# A nanobody against an ABM domain-containing protein

The target was an ABM domain-containing protein from Pseudomonadota.

Target sequence: MILRLWRGRIRTADRQAYADYIGETGGADYRSTPGNLGFQMLFRDLGDGRSEVTTLSWWRTLEDITAFAGADIALARYYPEDDRFLLDRPREVEHHEVSADSLFSPPSPARRDDQRSGAT

Starting nanobody, numbered sequentially along the chain: QVQLQESGGGLVQAGGSLRLSCAASGRTSIVGAMGWFRQAPGKEREFVATIDLSDGSTYYTDSVKGRFTISRDNAKNTVYLQMNSLKPDDTAVYYCAARASAFNLRMTAAQVNYWGQGTQVTVSS

Modelled complex:
């Protein structure tokens, strides 16, 4: 499992508008791309009217990311109106091999075994 | 949230030309790429062409390279497919397709976020 990590900065006042925009663009793309396991968008207030934005996306393999990001998966990818929000444009993203995980493979609770935990 | 309207289909003789148009409306700010698929009777939808709406980069399926040209008019939220040297095998319903990203222009049907209703193109011998 691979984590693709992007990080950038926005004005704090734009948090909700940016989250809505990315939900309609990147969220749609992640859901339609085979091998994507999920995504999260994180905000951290920097205290100076800016917020740091981190996007995390989880993938089965590096190769599966090419259907999303194209052949050069190290490049950061930007949606049509990102420039209205972003205070910077990082050129590259990070890819991390996930070696320990309890988020996508939680401990199985003892219950009806074939069941579901209904926990998804 | 995005609606696509095709036009320009019809009947044409082999060797002739047609120009298809697709106008996008609604929340077009979430669309990064537009393109065309086609479906011949009894076959699956197949990819034809894509254009990146920001930089104009294009990608074509092999069977249409050199004969078809995709282009855009961003002021009108419209893409065009100029189809030249038409063959009977080009007979199909042509569907406009839109996607949030242009990061990979080789678009599969599963990656299409919005479809048009289709326009018939018939190429007679």
């Amino acid at each position: 499992m691979i984590l693709r990590l992007w990080r950038g900065r926005i004005r704090t006042a734009d948090r909700q508008a940016y989250a809505d925009y990315i939900g309609e663009t990147g969220g749609a793309d992640y859901r339609s791309t085979p091998g994507n396991l999920g995504f999260q968008m994180l905000f951290r207030d920097l205290g100076d009217g800016r917020s740091e934005v981190t996007t995390l996306s989880w993938w089965r393999t590096l190769e599966d990311i090419t259907a999303f990001a194209g052949a050069d998966i190290a490049l950061a990818r930007y949606y049509p109106e990102d420039d209205r929000f972003l205070l910077d444009r990082p050129r590259e993203v990070e890819h991390h091999e996930v070696s320990a995980d309890s988020l996508f493979s939680p401990p199985s609770p003892a219950r009806r075994d074939d069941q579901r935990s209904g926990a998804t | 949230q995005v609606q696509l309207q095709e036009s320009g289909g019809g009947l044409v003789q082999a060797g002739g030309s047609l120009r298809l148009s697709c106008a996008a409306s609604g929340r077009t700010s979430i669309v990064g790429a537009m393109g065309w698929f086609r479906q011949a009777p009894g076959k699956e939808r197949e990819f034809v062409a894509t254009i990146d709406l920001s930089d104009g980069s294009t990608y074509y399926t092999d069977s249409v390279k050199g004969r078809f040209t995709i282009s855009r008019d961003n002021a009108k939220n419209t893409v065009y497919l100029q189809m030249n040297s038409l063959k009977p095998d080009d007979t199909a319903v042509y569907y406009c397709a839109a996607r949030a990203s242009a990061f990979n222009l080789r678009m599969t049907a599963a990656q299409v976020n919005y479809w048009g209703q289709g326009t018939q193109v018939t190429v007679s011998s």

All structures and binding effects here were computed, and only experiments could confirm them.

## CDR1 and CDR3

The first design changed the nanobody's isoleucine 30 to leucine, glycine 32 to serine and arginine 99 to glycine. Ile30 had packed against the target's Tyr21, Gly32 had grazed its Pro80, and Arg99 had formed a salt bridge with its Asp29. Predicted binding was much weaker, with no reliable placement of the nanobody. Losing the salt bridge may have hurt, but the substitutions could not be judged separately.

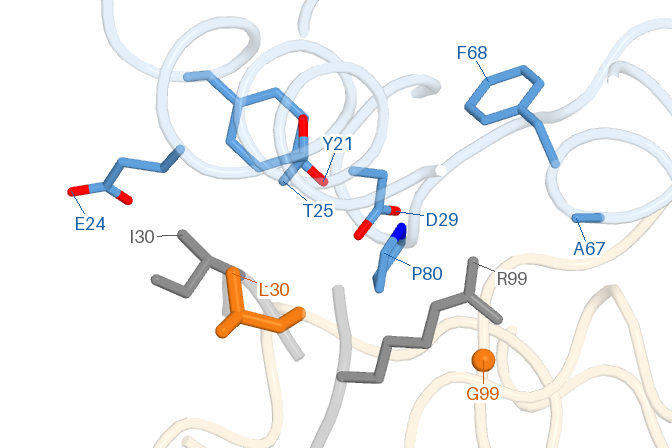
Isoleucine 30 to leucine and arginine 99 to glycine near the target's Tyr21 and Asp29, with old side chains gray, new ones orange and target residues blue. Dashes in these pictures mark polar contacts in a single prediction; the discussion ignores those that don't recur across predictions.

Next came alanine 110 to arginine, at a CDR3 position that just brushed the target's Ser32. The predicted effect was neutral, and the starting sequence remained the running best. Arg110 hydrogen-bonded to the backbone of target Arg31, while the nanobody's Ser101 lost its hydrogen bond to target Asp29, so gain and loss may have cancelled.

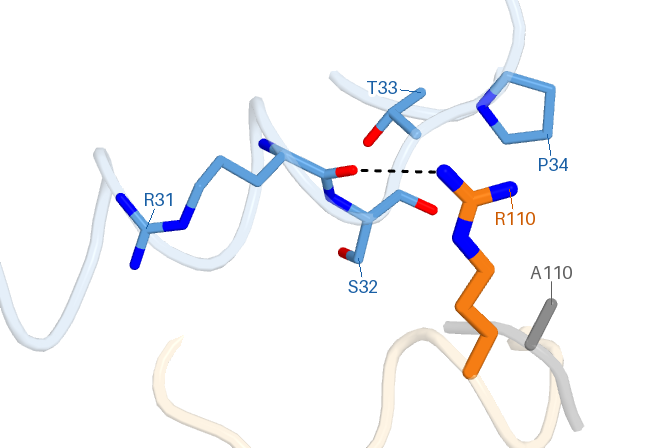
Alanine 110 to arginine beside the target's Arg31 and Ser32.

Serine 101 to glycine removed the side chain that hydrogen-bonded to target Asp29 and packed on target Tyr79. By the model, this design was far less likely to bind, and no clear binding arrangement emerged. In this version of the loop, the serine apparently supplied needed support.

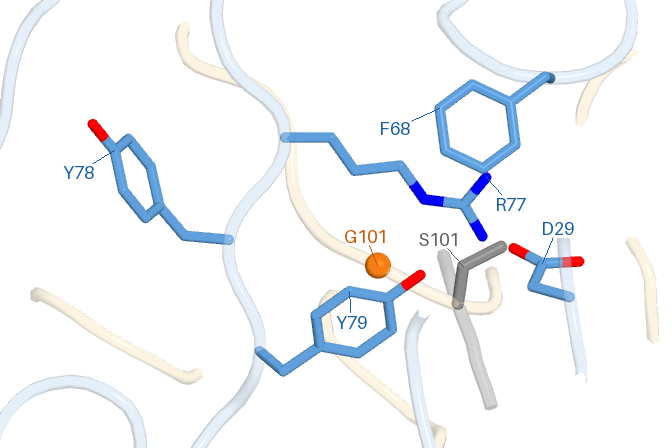
Serine 101 to glycine near the target's Asp29 and Tyr79.

Phenylalanine 103 to valine altered a ring nestled among the target's Phe68, Ala69, Arg77, Tyr78 and Tyr79. The predicted effect was strongly negative, and the complex could not be modelled with confidence. Valine is hydrophobic too, but was probably too short to fill this largely aromatic site.

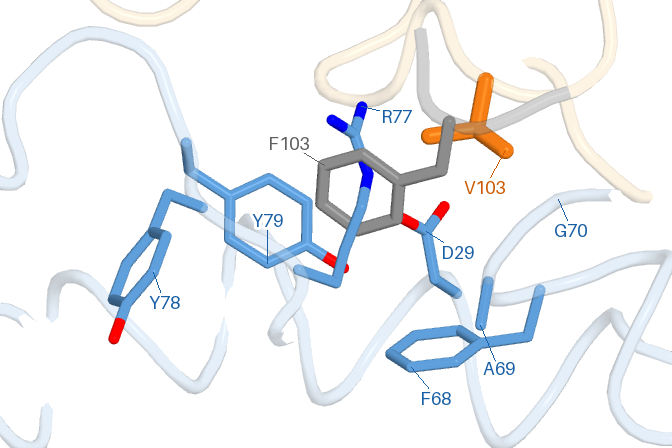
Phenylalanine 103 to valine among the target's Phe68, Ala69, Arg77, Tyr78 and Tyr79.

Another design combined arginine 27 to valine, arginine 99 to leucine and phenylalanine 103 to tyrosine. The arginines had paired with target Glu24 and Asp29 respectively, and the ring had occupied the aromatic site. Predicted binding was far weaker, again without a dependable pose. Removing positive charges that faced an acidic helix could explain this, as could the added hydroxyl.

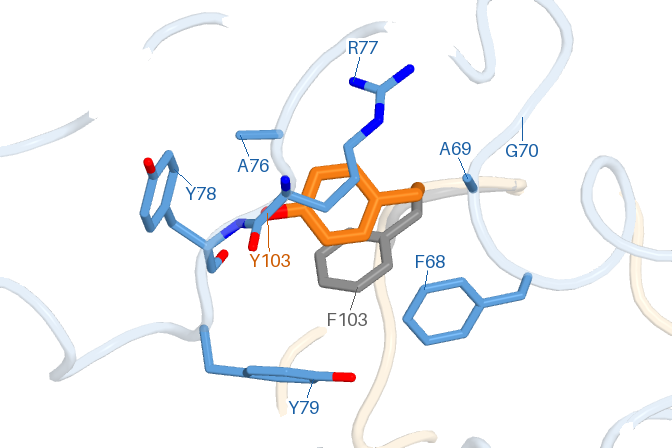
Phenylalanine 103 to tyrosine, laid onto the earlier design's pose, near the target's Phe68, Arg77 and Tyr78.

## CDR3 along the target's Glu24 to Ser32 helix

Alanine 100 to tyrosine enlarged a side chain resting against the target's Thr25 and Tyr79. Predicted binding became much stronger, making this the running best. Tyr100 kept those contacts and extended to target Glu24 and Ala28, while the nanobody's Ile30 gained packing on target Glu81. The ring probably covered helix surface that a methyl group could not reach.

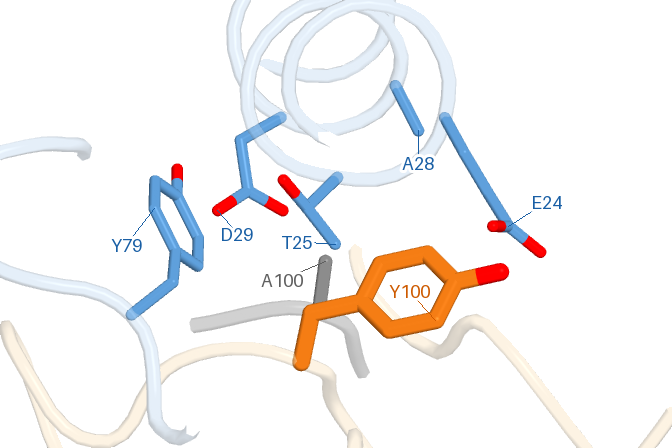
Alanine 100 to tyrosine against the target's Glu24, Thr25, Ala28 and Tyr79.

With Tyr100 in place, the next design made arginine 99 to lysine, serine 101 to glycine and methionine 107 to isoleucine. Arg99 and Ser101 had both engaged target Asp29, Ser101 also touching Tyr79, whereas Met107 had no lasting target contact. The predicted effect was positive, and all three substitutions entered the running best. Lys99 kept the salt bridge, Gly101 hydrogen-bonded to Asp29 through its backbone, and Ile107 stayed off the target. Glycine's earlier failure evidently depended on context; perhaps Tyr100 now steadied the loop.

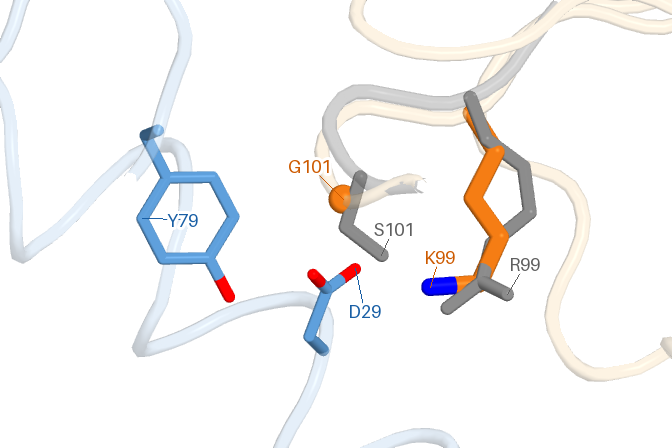
Serine 101 to glycine and arginine 99 to lysine near the target's Asp29 and Tyr79.

Alanine 110 to arginine was then tried in this background, where the alanine still only skimmed target Ser32. Predicted binding was essentially unchanged, and the substitution was not kept. Arg110 hydrogen-bonded to the backbone of target Arg31 and Ser32 and packed on Ser32. Such peripheral bonds may merely have replaced bonds to water.

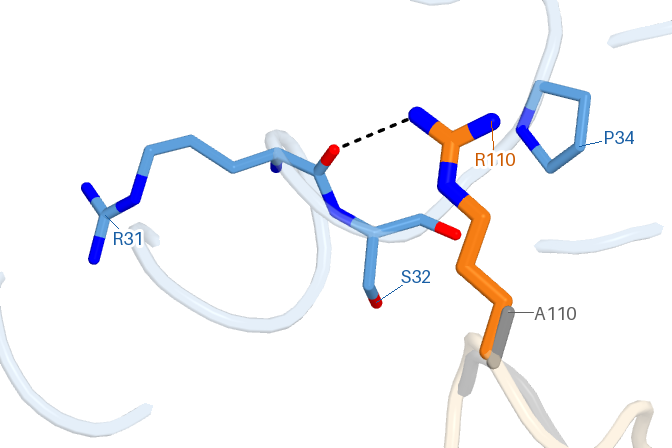
Alanine 110 to arginine by the target's Arg31, Ser32 and Pro34.

## The tip and base of CDR3

Phenylalanine 103 to tyrosine, now alone, added a hydroxyl to the ring lodged between the target's Phe68, Ala69 and Arg77 to Tyr79. The model rated this design much less likely to bind. Tyr103 hydrogen-bonded to the backbone of target Tyr78 but no longer packed on Phe68 or Tyr79, and the nanobody's Asn104 traded packing on target Gly70 for Ala67. Accommodating the hydroxyl seems to have cost the ring its snug fit.

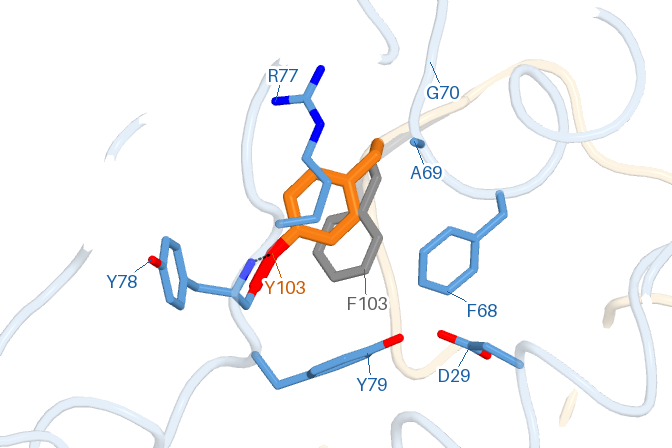
Phenylalanine 103 to tyrosine near the target's Phe68, Ala69, Arg77, Tyr78 and Tyr79.

Asparagine 113 to serine shortened a residue at the base of CDR3 that lightly touched target Ala28 and Asp29. Predicted binding was stronger, and this became the running best. Ser113 touched the same residues just as lightly, although the nanobody's Ile30 regained packing on target Tyr21. The local contacts did not explain the gain.

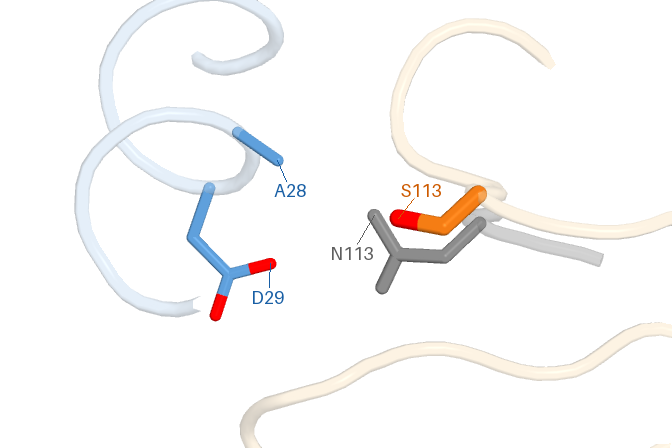
Asparagine 113 to serine near the target's Ala28 and Asp29.

## Around the target's Asp29 and Tyr79 to Glu81 loop

Glycine 101 to isoleucine put a branched side chain where the nanobody's backbone hydrogen-bonded to target Asp29. The predicted effect was sharply negative, with no trustworthy complex. There was probably too little room between the target's Asp29 and Tyr79.

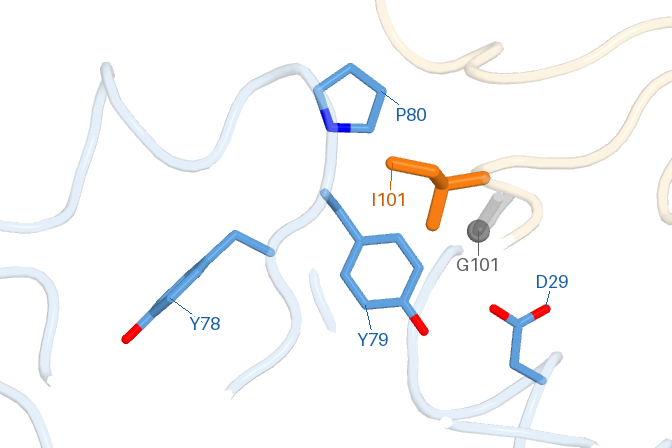
Glycine 101 to isoleucine near the target's Asp29, Tyr78, Tyr79 and Pro80.

In CDR1, glycine 32 to aspartate changed a residue in glancing contact with target Pro80. Predicted binding was much weaker, and the nanobody's position became uncertain. A side chain here may crowd the target or distort CDR1, which would also fit the earlier design containing serine at this position.

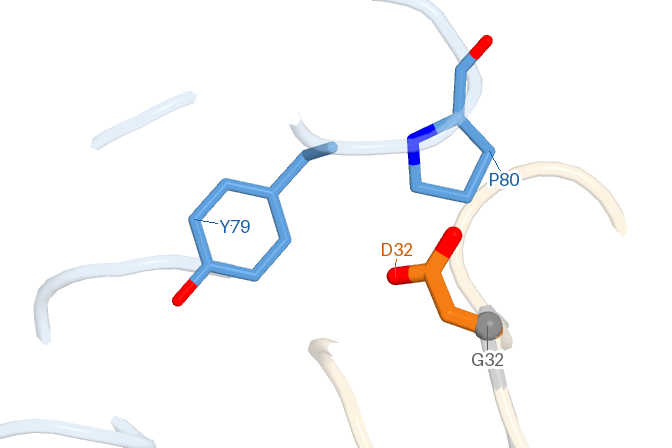
Glycine 32 to aspartate, laid onto the earlier design's pose, beside the target's Tyr79 and Pro80.

Glycine 101 to serine restored the original residue at the backbone contact with target Asp29. By the model, the design was less likely to bind. Ser101 hydrogen-bonded to Asp29 and packed on target Tyr79, but the nanobody's Ile30 lost target Tyr21. This isolated glycine's advantage in the remodelled loop, where even a small side chain may have shifted the fit.

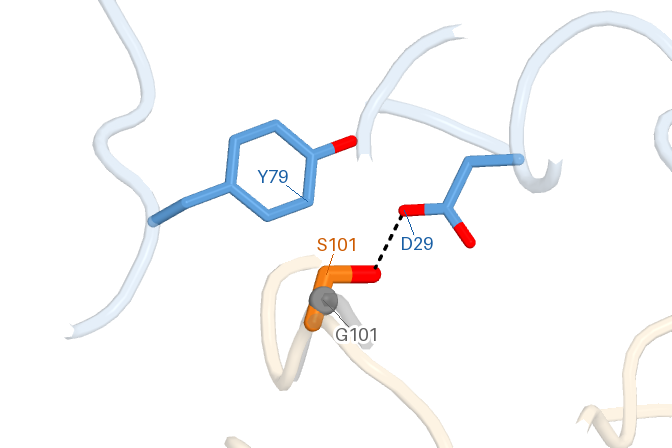
Glycine 101 to serine near the target's Asp29 and Tyr79.

The next design combined serine 29 to valine, tyrosine 100 to histidine and alanine 110 to serine. The nanobody's Ser29 had hydrogen-bonded to and packed on target Glu81, Tyr100 had spanned target Glu24, Thr25, Ala28 and Tyr79, and Ala110 had grazed target Ser32. The predicted effect was negative. Val29 kept only the packing. His100 hydrogen-bonded to the Glu24 backbone and retained Thr25 and Tyr79, but lost Ala28. Ser110 stayed marginal, and the nanobody's Ile30 picked up target Glu24 and Thr25. Either the lost Glu81 hydrogen bond or the smaller ring could have been responsible.

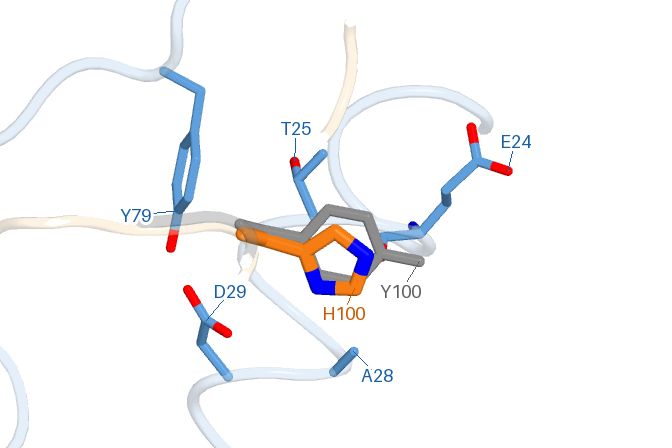
Tyrosine 100 to histidine against the target's Glu24, Thr25, Ala28 and Tyr79.

Isoleucine 30 to glutamate placed a charge where the nanobody packed on target Tyr21. Predicted binding was far weaker, and no convincing pose was found. Glutamate probably gave up hydrophobic packing while being repelled by the target's Glu24 and Glu81.

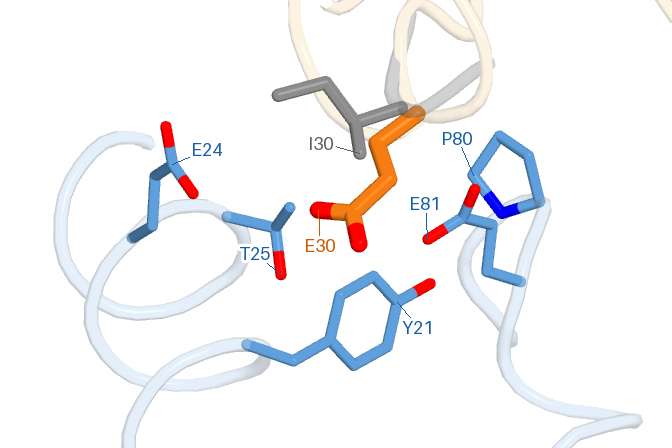
Isoleucine 30 to glutamate, laid onto the earlier design's pose, near the target's Tyr21, Glu24 and Glu81.

## What the target wants

The best design overall carried Lys99, Tyr100, Gly101, Ile107 and Ser113. Its interface was modelled confidently, and its predicted binding was much stronger than the starting nanobody's.

Final sequence: QVQLQESGGGLVQAGGSLRLSCAASGRTSIVGAMGWFRQAPGKEREFVATIDLSDGSTYYTDSVKGRFTISRDNAKNTVYLQMNSLKPDDTAVYYCAAKYGAFNLRITAAQVSYWGQGTQVTVSS

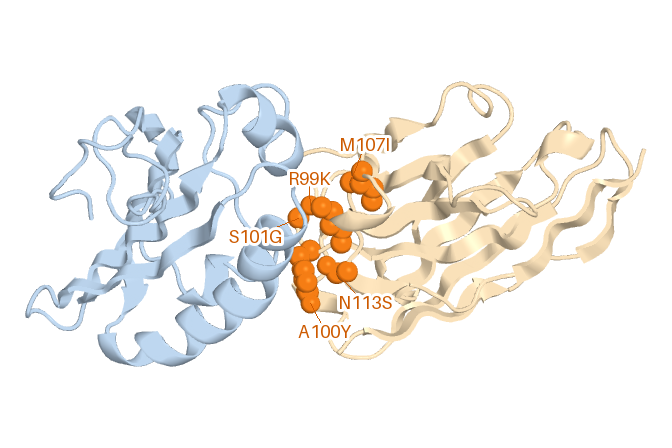
The final complex, with the target pale blue, the nanobody pale orange and side chains that differ from the start as orange spheres.

The predictions favor two aromatic anchors on the binder: phenylalanine at 103, in the site formed by target Phe68, Ala69 and Arg77 to Tyr79, and tyrosine at 100, across the target's helix and Tyr79. They favor glycine at 101 in the company of Lys99 and Tyr100, along with hydrophobic isoleucine at 30, glycine at 32 and serine at 113.

Positive residues at binder positions 27 and 99 complement target Glu24 and Asp29, and serine at 29 bonds to target Glu81, though none was tested alone. The binder's Asn104 and Gln111, which hydrogen-bond to the backbone of target Thr66 and Ala67, were never varied.

The predictions argue against acidic residues at binder positions 30 and 32, bulk at 101, and either shrinking or hydroxylating the ring at 103. Extra hydrogen bonds from position 110 offered no predicted benefit.